User: The target is a MoaD/ThiS family protein from an unclassified Elusimicrobiota bacterium, possibly just one domain of it, and the binder is a nanobody. Where do they meet?
Target sequence: MAVFASGIMKGMKIKVKVMGTLIRPFGADEFDYDCPPAATVRQLLGALKYEPRHIPHIMACVNGELRHQDHALKAGDSVVLSVTVGGG
Starting nanobody: QVQLVESGGGLVQAGGSLRLSCAASGSTDDIDVMGWYRQAPGKQRDFLAVIDSDGHTAYADSVKGRFTISRDNAKNTAYLQMNSLKVEDTAVYYCAARYADSFEDWYWGQGTQVTVSS

Co-folded model of the target and the binder:
Amino acid sequence: MAVFASGIMKGMKIKVKVMGTLIRPFGADEFDYDCPPAATVRQLLGALKYEPRHIPHIMACVNGELRHQDHALKAGDSVVLSVTVGGG
Amino acid sequence: QVQLVESGGGLVQAGGSLRLSCAASGSTDDIDVMGWYRQAPGKQRDFLAVIDSDGHTAYADSVKGRFTISRDNAKNTAYLQMNSLKVEDTAVYYCAARYADSFEDWYWGQGTQVTVSS
């Protein structure tokens, strides 16, 4: 049951680090982000405004483990984003 | 074209507070992200905080818990509340804005000086 009693939405606080050649959404390598509640990795990438055509090429390590983009994030997660590289 | 004007800078003692304002004018309807950055002498411009049109925020780790960004969409104005100020916060503070469809095109204000004395 979602609660939107005052039109205020509570996000999940996560830490985001962007590595490699991936474009930095705010010109910074690392930031704390107020992520939409119940967001998956894919939804995080959309919220950060990465272009839809680029999103499939972005990989995420969540708390040190590589995760698929349908992985649901939780408050306090550490997310490292980078471009998928071949031969890895 | 959007124009950004910062105000609220000045001299403050360490431990004090300041509130910066950034008023956007001109082509404001499609501004997606507004934010604050700073540049100390001899240093690169550092990210501090951003807020998008939906109210989602991002903060640099160095200011988390001390600085709060907010936005009044009706006034096209972003605010940076800075508490527990330290001498190392001394810098020129710049407002920035980005349109929804221009991921890499940022617009900048002229900056406002913040000086924190011990």

Reply: The site spans the target's loop around I23, P25 and F26, the strand from F31 to C35, P36 just beyond it, and the stretch from A47 to E51. The nanobody approaches with CDR2, CDR3 and part of its framework, and its residues are numbered sequentially along the chain. All structures and outcomes here are computed predictions, with no experiment to confirm them. Each mutant is built on the incumbent, the best design so far, and compared with it.

User: Does changing Y to V at position 59, together with R to W at position 98, strengthen or weaken the complex?

Reply: It is predicted to weaken it greatly, and no reliable binding mode emerges. In the incumbent, Y59 in CDR2 forms a backbone hydrogen bond with target D32, and R98 in CDR3 hydrogen-bonds to the backbone of target P25. Tryptophan may be unable to reproduce arginine's reach, but either change could be responsible.

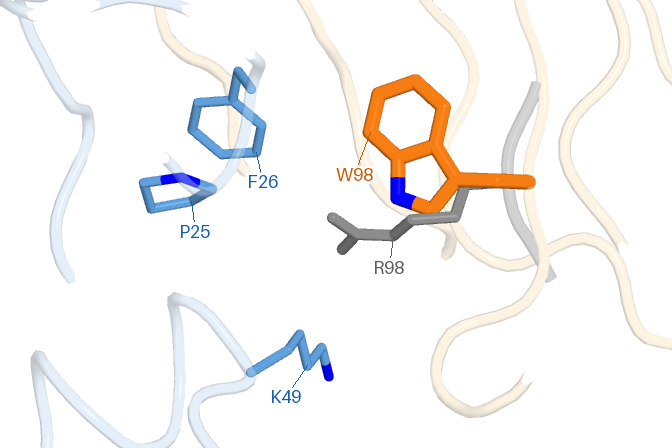
R to W at position 98, laid onto the incumbent's pose near target P25, F26 and K49, with the old side chain gray, the new one orange and target residues blue. These views use one predicted model apiece and draw its polar contacts as dashes; the text follows the consensus of the predictions, so the two can differ.

User: Tighter or looser binding after F to D at position 103?

Reply: Much looser in the prediction, with no dependable pose. F103 in CDR3 rests against target I23, P25, K49 and Y50. That patch offers mostly nonpolar surface, which probably suits a ring far better than a short, charged side chain that prefers water.

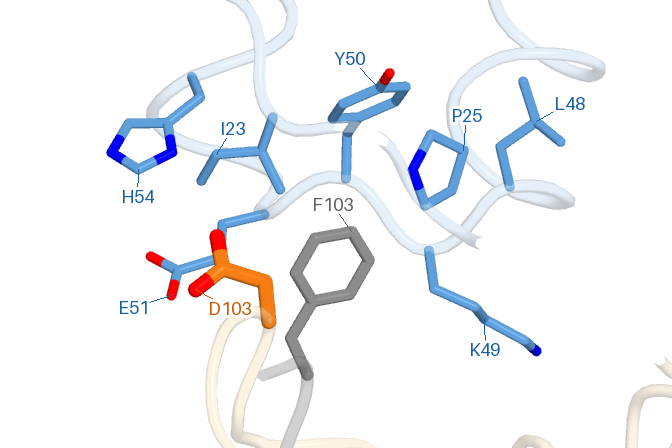
F to D at position 103, with target I23, P25, K49 and Y50.

User: What is F to W at position 103 likely to do to binding?

Reply: Likely diminish it, according to the model. Tryptophan touches the same target residues, I23, P25, K49 and Y50, and binder V33 gains contact with target F26. The contacts do not explain the loss, though the larger ring may fit less comfortably.

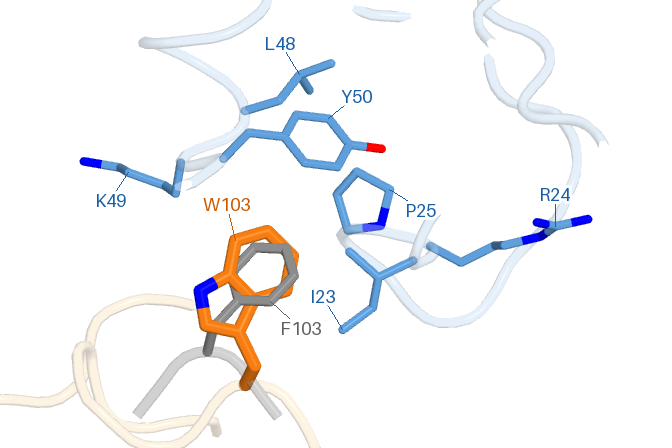
F to W at position 103, with target I23, P25, K49 and Y50.

User: Do D to E at position 52 and Y to V at position 59 make the binder stick better?

Reply: No, predicted binding gets worse. D52 in CDR2 only grazes target Y33, whereas the longer glutamate lies against it and forms a hydrogen bond. V59 keeps the backbone bond to target D32, and binder H56 picks up contact with target D34. Added contacts evidently need not mean a better design, and the pair leaves the cause open.

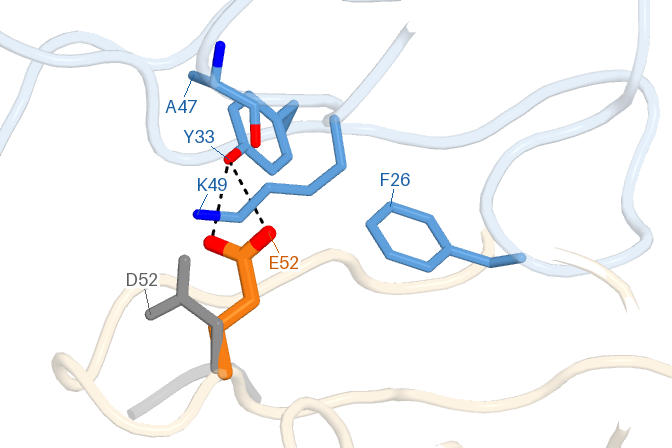
D to E at position 52, with target Y33, A47 and K49.

User: Would R to I at position 98 plus F to I at position 103 compromise the binder's hold?

Reply: Yes, the predicted hold suffers badly, and the model cannot place the binder with confidence. Isoleucine's side chain cannot donate R98's hydrogen bond to target P25, and it lacks the flat face that F103 lays on the patch around target I23 and Y50. Either loss might be enough.

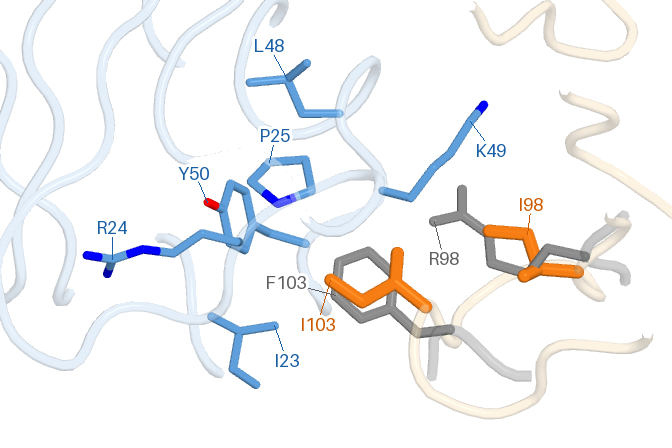
R to I at position 98 and F to I at position 103, with target I23, P25, K49 and Y50.

User: Does T to Y at position 57 strengthen or weaken the complex?

Reply: It does neither in the prediction, so the incumbent stays. This CDR2 position pairs its backbone with that of target D34, and tyrosine preserves the bond. It also leans on target S6 and D34 and hydrogen-bonds to K13, without net benefit. The backbone seems to do the useful work here.

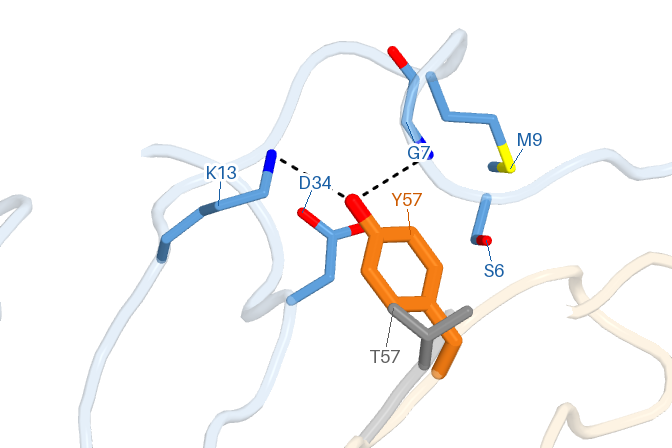
T to Y at position 57, with target S6, K13 and D34.

User: Tighter or looser after H to R at position 56 and D to T at position 101?

Reply: Tighter, by prediction, and this mutant becomes the incumbent. Arginine in CDR2 sits against target P36 as histidine does, while position 101 in CDR3 has no consistent target contact before or after. The contacts give no clear reason. Both changes make the binder more positive, which might help near the target's acidic residues, but neither can be credited alone.

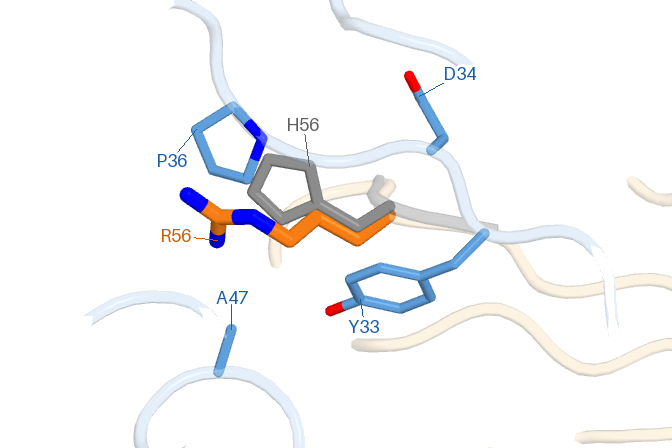
H to R at position 56, with target Y33, D34 and P36.

User: What is A to V at position 58 likely to do?

Reply: Likely diminish binding severely, as the model finds no convincing pose. A58 in CDR2 nestles against the target's aromatic F26, F31 and Y33, between binder residues that pair with the target strand. There is probably room for a methyl group and little more.

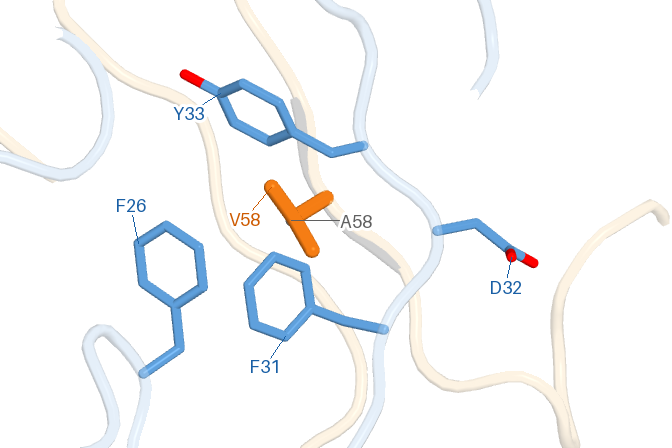
A to V at position 58, laid onto the incumbent's pose, with target F26, F31 and Y33.

User: Do V to D at position 50 and E to D at position 104 make the binder stick better?

Reply: No, predicted binding is far worse, and the docking becomes uncertain. V50 in CDR2 presses on target F26, while E104 in CDR3 just brushes target I23. Burying a charge against the F26 ring is the more plausible culprit, though the changes are not separated.

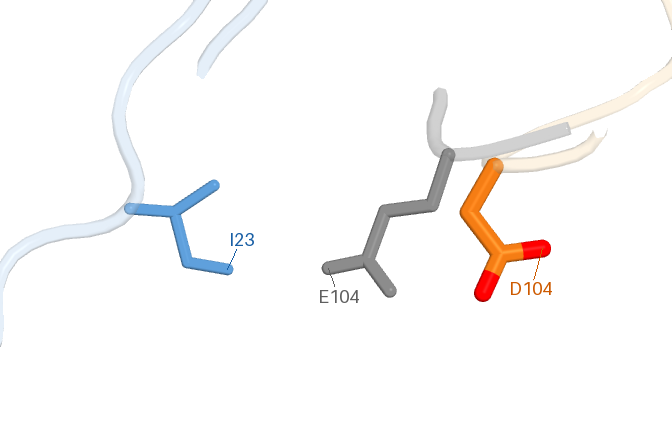
E to D at position 104, laid onto the incumbent's pose, with target I23.

User: Would Y to V at position 59, on its own, compromise the hold?

Reply: Yes, the model expects a weaker hold. The backbone bond to target D32 survives, so the contacts leave this unexplained. Tyrosine may support the shape of the binder's own CDR2 strand. This cost could also account for the setback when the same change accompanies glutamate at position 52.

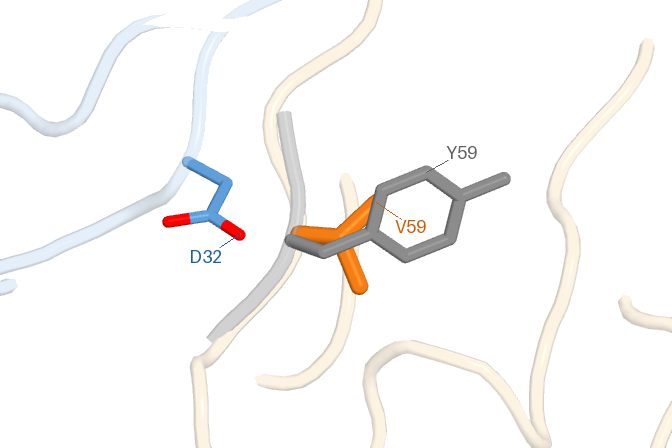
Y to V at position 59, with target D32.

User: Does A to P at position 58 strengthen or weaken the complex?

Reply: It weakens the predicted complex drastically, leaving no trustworthy pose. Like valine, proline puts extra bulk where alanine meets target F26, F31 and Y33. It also restricts the backbone, which could disturb the neighbouring bonds to target D32 and D34.

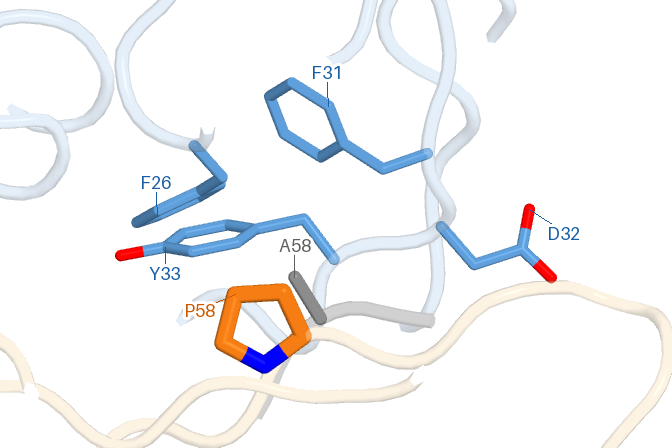
A to P at position 58, with target F26, F31, D32 and Y33.

User: Tighter or looser after V to A at position 50?

Reply: Tighter in the model, making this the new incumbent. Alanine still touches target F26, and binder V33 and W106 now reach that ring too. Binder D52 also gains a salt bridge with target K49. A smaller side chain that remains nonpolar may let F26 settle deeper into the binder.

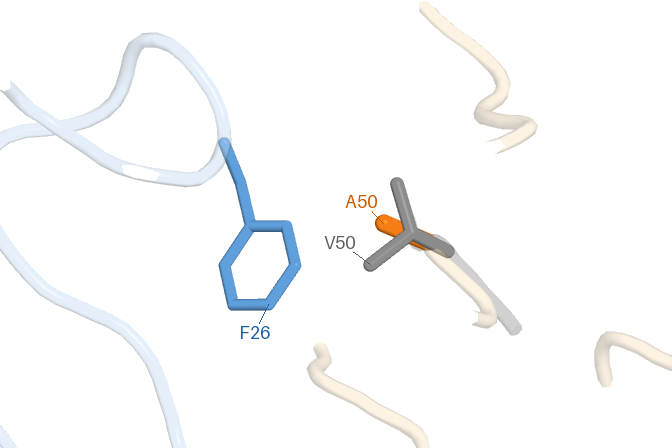
V to A at position 50, with target F26.

User: What is R to F at position 56 likely to do?

Reply: Likely diminish binding a great deal. In the current incumbent, R56 lies along target Y33 and P36 and forms a salt bridge with target D34. Phenylalanine touches target M9, Y33, C35 and P36 but cannot pair charges, and the bridge from binder D52 to target K49 also disappears. The new nonpolar contact apparently does not compensate.

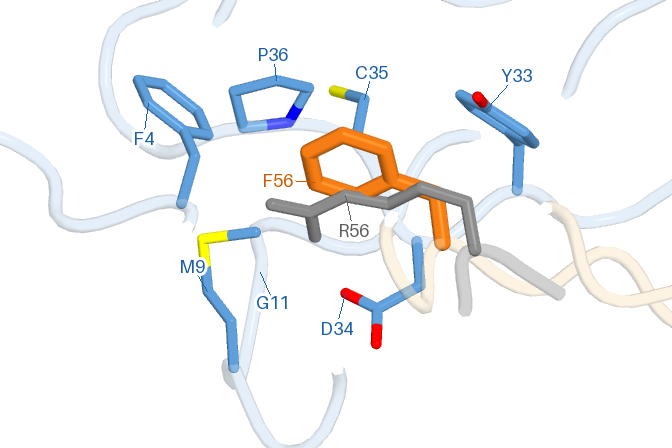
R to F at position 56, with target M9, Y33, D34, C35 and P36.

User: Does R to Y at position 56 make the binder stick better?

Reply: No, the predicted binding is much worse. Tyrosine keeps contact with target Y33 and P36 but gives up the salt bridge to D34. A hydroxyl on the ring seems no substitute for a positive charge.

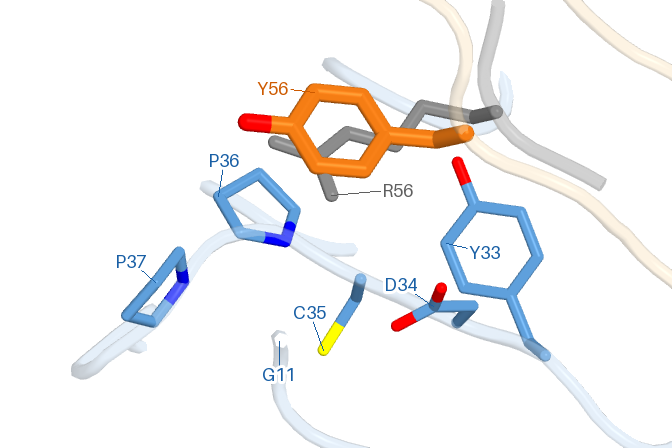
R to Y at position 56, with target Y33, D34 and P36.

User: Would A to G at position 100 compromise the hold?

Reply: Unlikely; the hold is predicted to tighten, and this mutant takes over as incumbent. A100 in CDR3 has no lasting target contact, and glycine only skims target K49. Around it, however, binder T101 now rests on target K49 and E51, and binder D52 packs against K49, although binder W106 leaves target F26. Glycine's freedom may allow the loop to lie closer to the target.

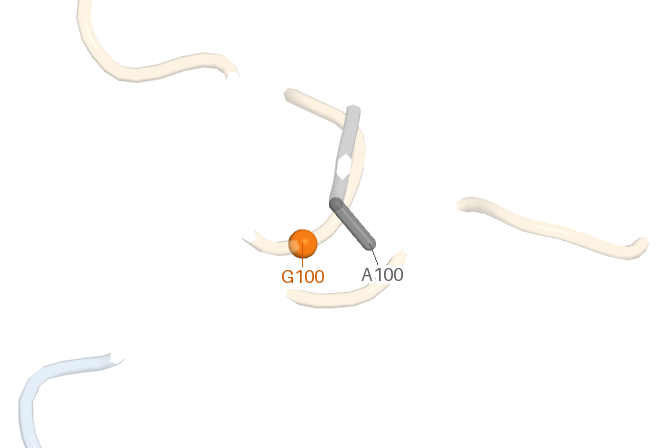
A to G at position 100, with no target residue near enough to be drawn.

User: With that glycine in place, does R to Y at position 56 strengthen or weaken the complex?

Reply: It weakens it in the prediction, though less sharply than before. Arginine contacts target Y33, D34 and P36, whereas tyrosine meets only C35 and P36. The salt bridge to target D34 is again missing, a loss shared by the aromatic replacements for R56.

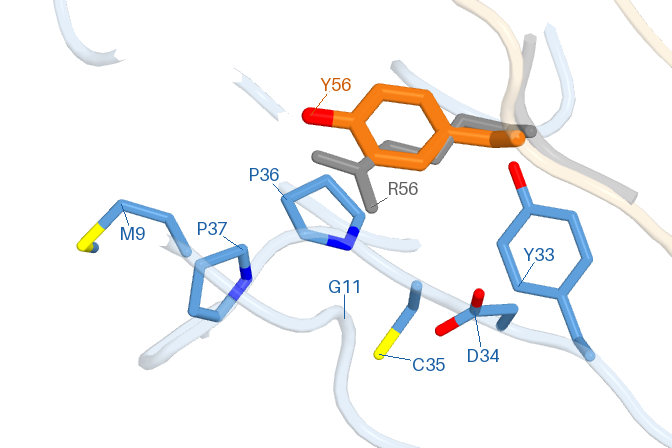
R to Y at position 56, with target Y33, D34, C35 and P36.

User: Tighter or looser after D to E at position 52 with Y to L at position 59?

Reply: Far looser, as modelled. Glutamate trades aspartate's packing and salt bridge with target K49 for packing and a hydrogen bond with target Y33. L59 retains the backbone bond to target D32. Elsewhere, binder R56 loses its bridge to target D34, and binder T101 comes off target K49 and E51. These losses plausibly explain the drop, but cannot be assigned to one change.

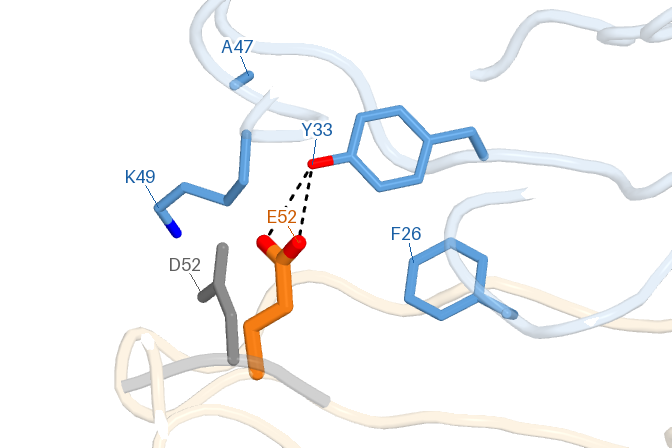
D to E at position 52, with target Y33 and K49.

User: What is R to K at position 98 likely to do?

Reply: Likely diminish binding substantially, despite keeping the charge. Lysine hardly reaches target P25, so the hydrogen bond to its backbone is gone, and binder D52 and T101 both lose touch with target K49. Arginine's length and broad hydrogen-bonding tip probably matter more than charge alone.

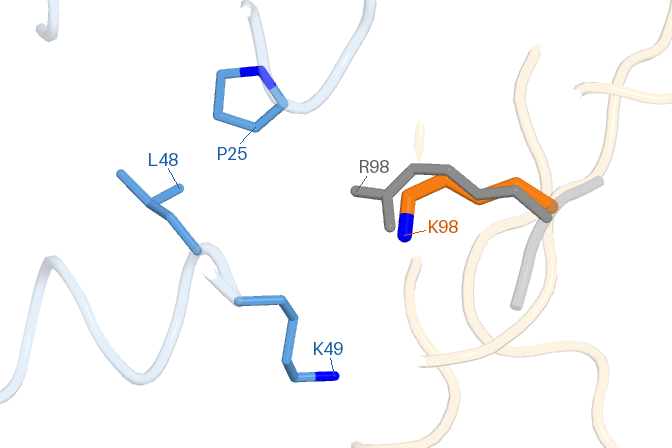
R to K at position 98, with target P25, L48 and K49.

User: Does A to P at position 58 make the present incumbent stick better?

Reply: No, predicted binding is far worse, again without a credible pose. Alanine here fits against target F26 and F31, and the gains elsewhere do not appear to make room for proline's rigid ring.

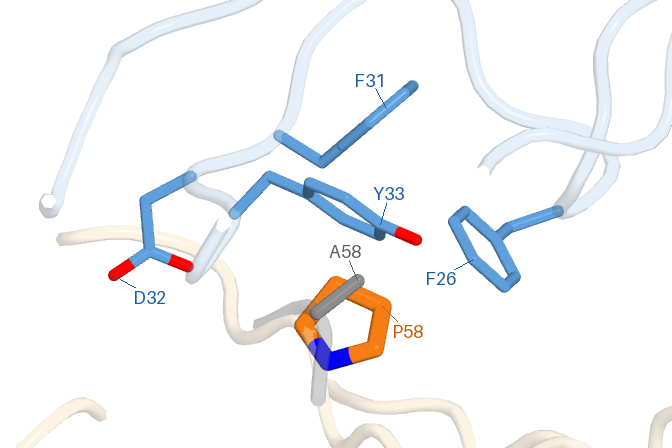
A to P at position 58, with target F26, F31, D32 and Y33.

User: Which design comes out best overall?

Reply: The incumbent, which carries V to A at position 50, H to R at position 56, A to G at position 100 and D to T at position 101. It is predicted to bind far better than the starting nanobody, with a confidently modelled interface.
Final sequence: QVQLVESGGGLVQAGGSLRLSCAASGSTDDIDVMGWYRQAPGKQRDFLAAIDSDGRTAYADSVKGRFTISRDNAKNTAYLQMNSLKVEDTAVYYCAARYGTSFEDWYWGQGTQVTVSS

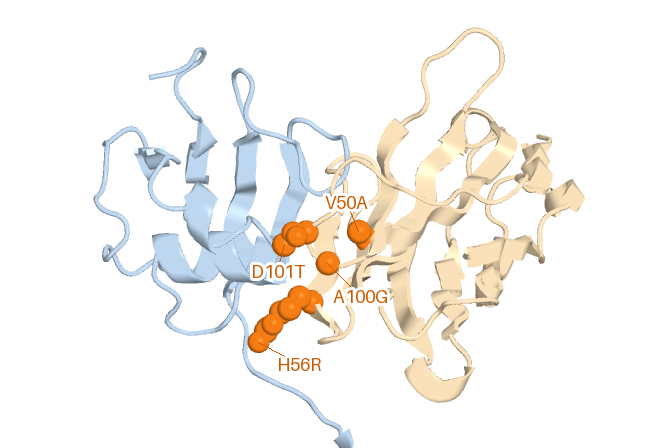
The whole final complex, with the target pale blue, the binder pale orange and side chains that differ from the start as orange spheres.

User: So what does this target want from a binder?

Reply: The predictions favor a close, largely nonpolar cradle for target F26, with alanine at binder positions 50 and 58. Binder V33 and F47 complete it, and binder Y37 hydrogen-bonds to the F26 backbone. Alongside, binder positions 57 and 59 pair through their backbones with target D34 and D32. Position 57 accepts threonine or tyrosine, while 59 does best with tyrosine.

In CDR3, they favor arginine at 98 for the backbone of target P25, phenylalanine at 103 for the patch of target I23, P25, K49 and Y50, and glycine at 100, with T101 lying on target K49 and E51. Complementary charges line the edges: binder R56 meets target D34, and binder D32 and D52 meet target K49. The framework's D61 and K64 pair with target K15 and D32, though no mutant probes them.

The predictions argue against bulk or proline at binder position 58, phenylalanine or tyrosine replacing R56, valine at 59, lysine at 98, and aspartate or tryptophan at 103. Aspartate at 50 and glutamate at 52 are suspect too, but appear only alongside other changes.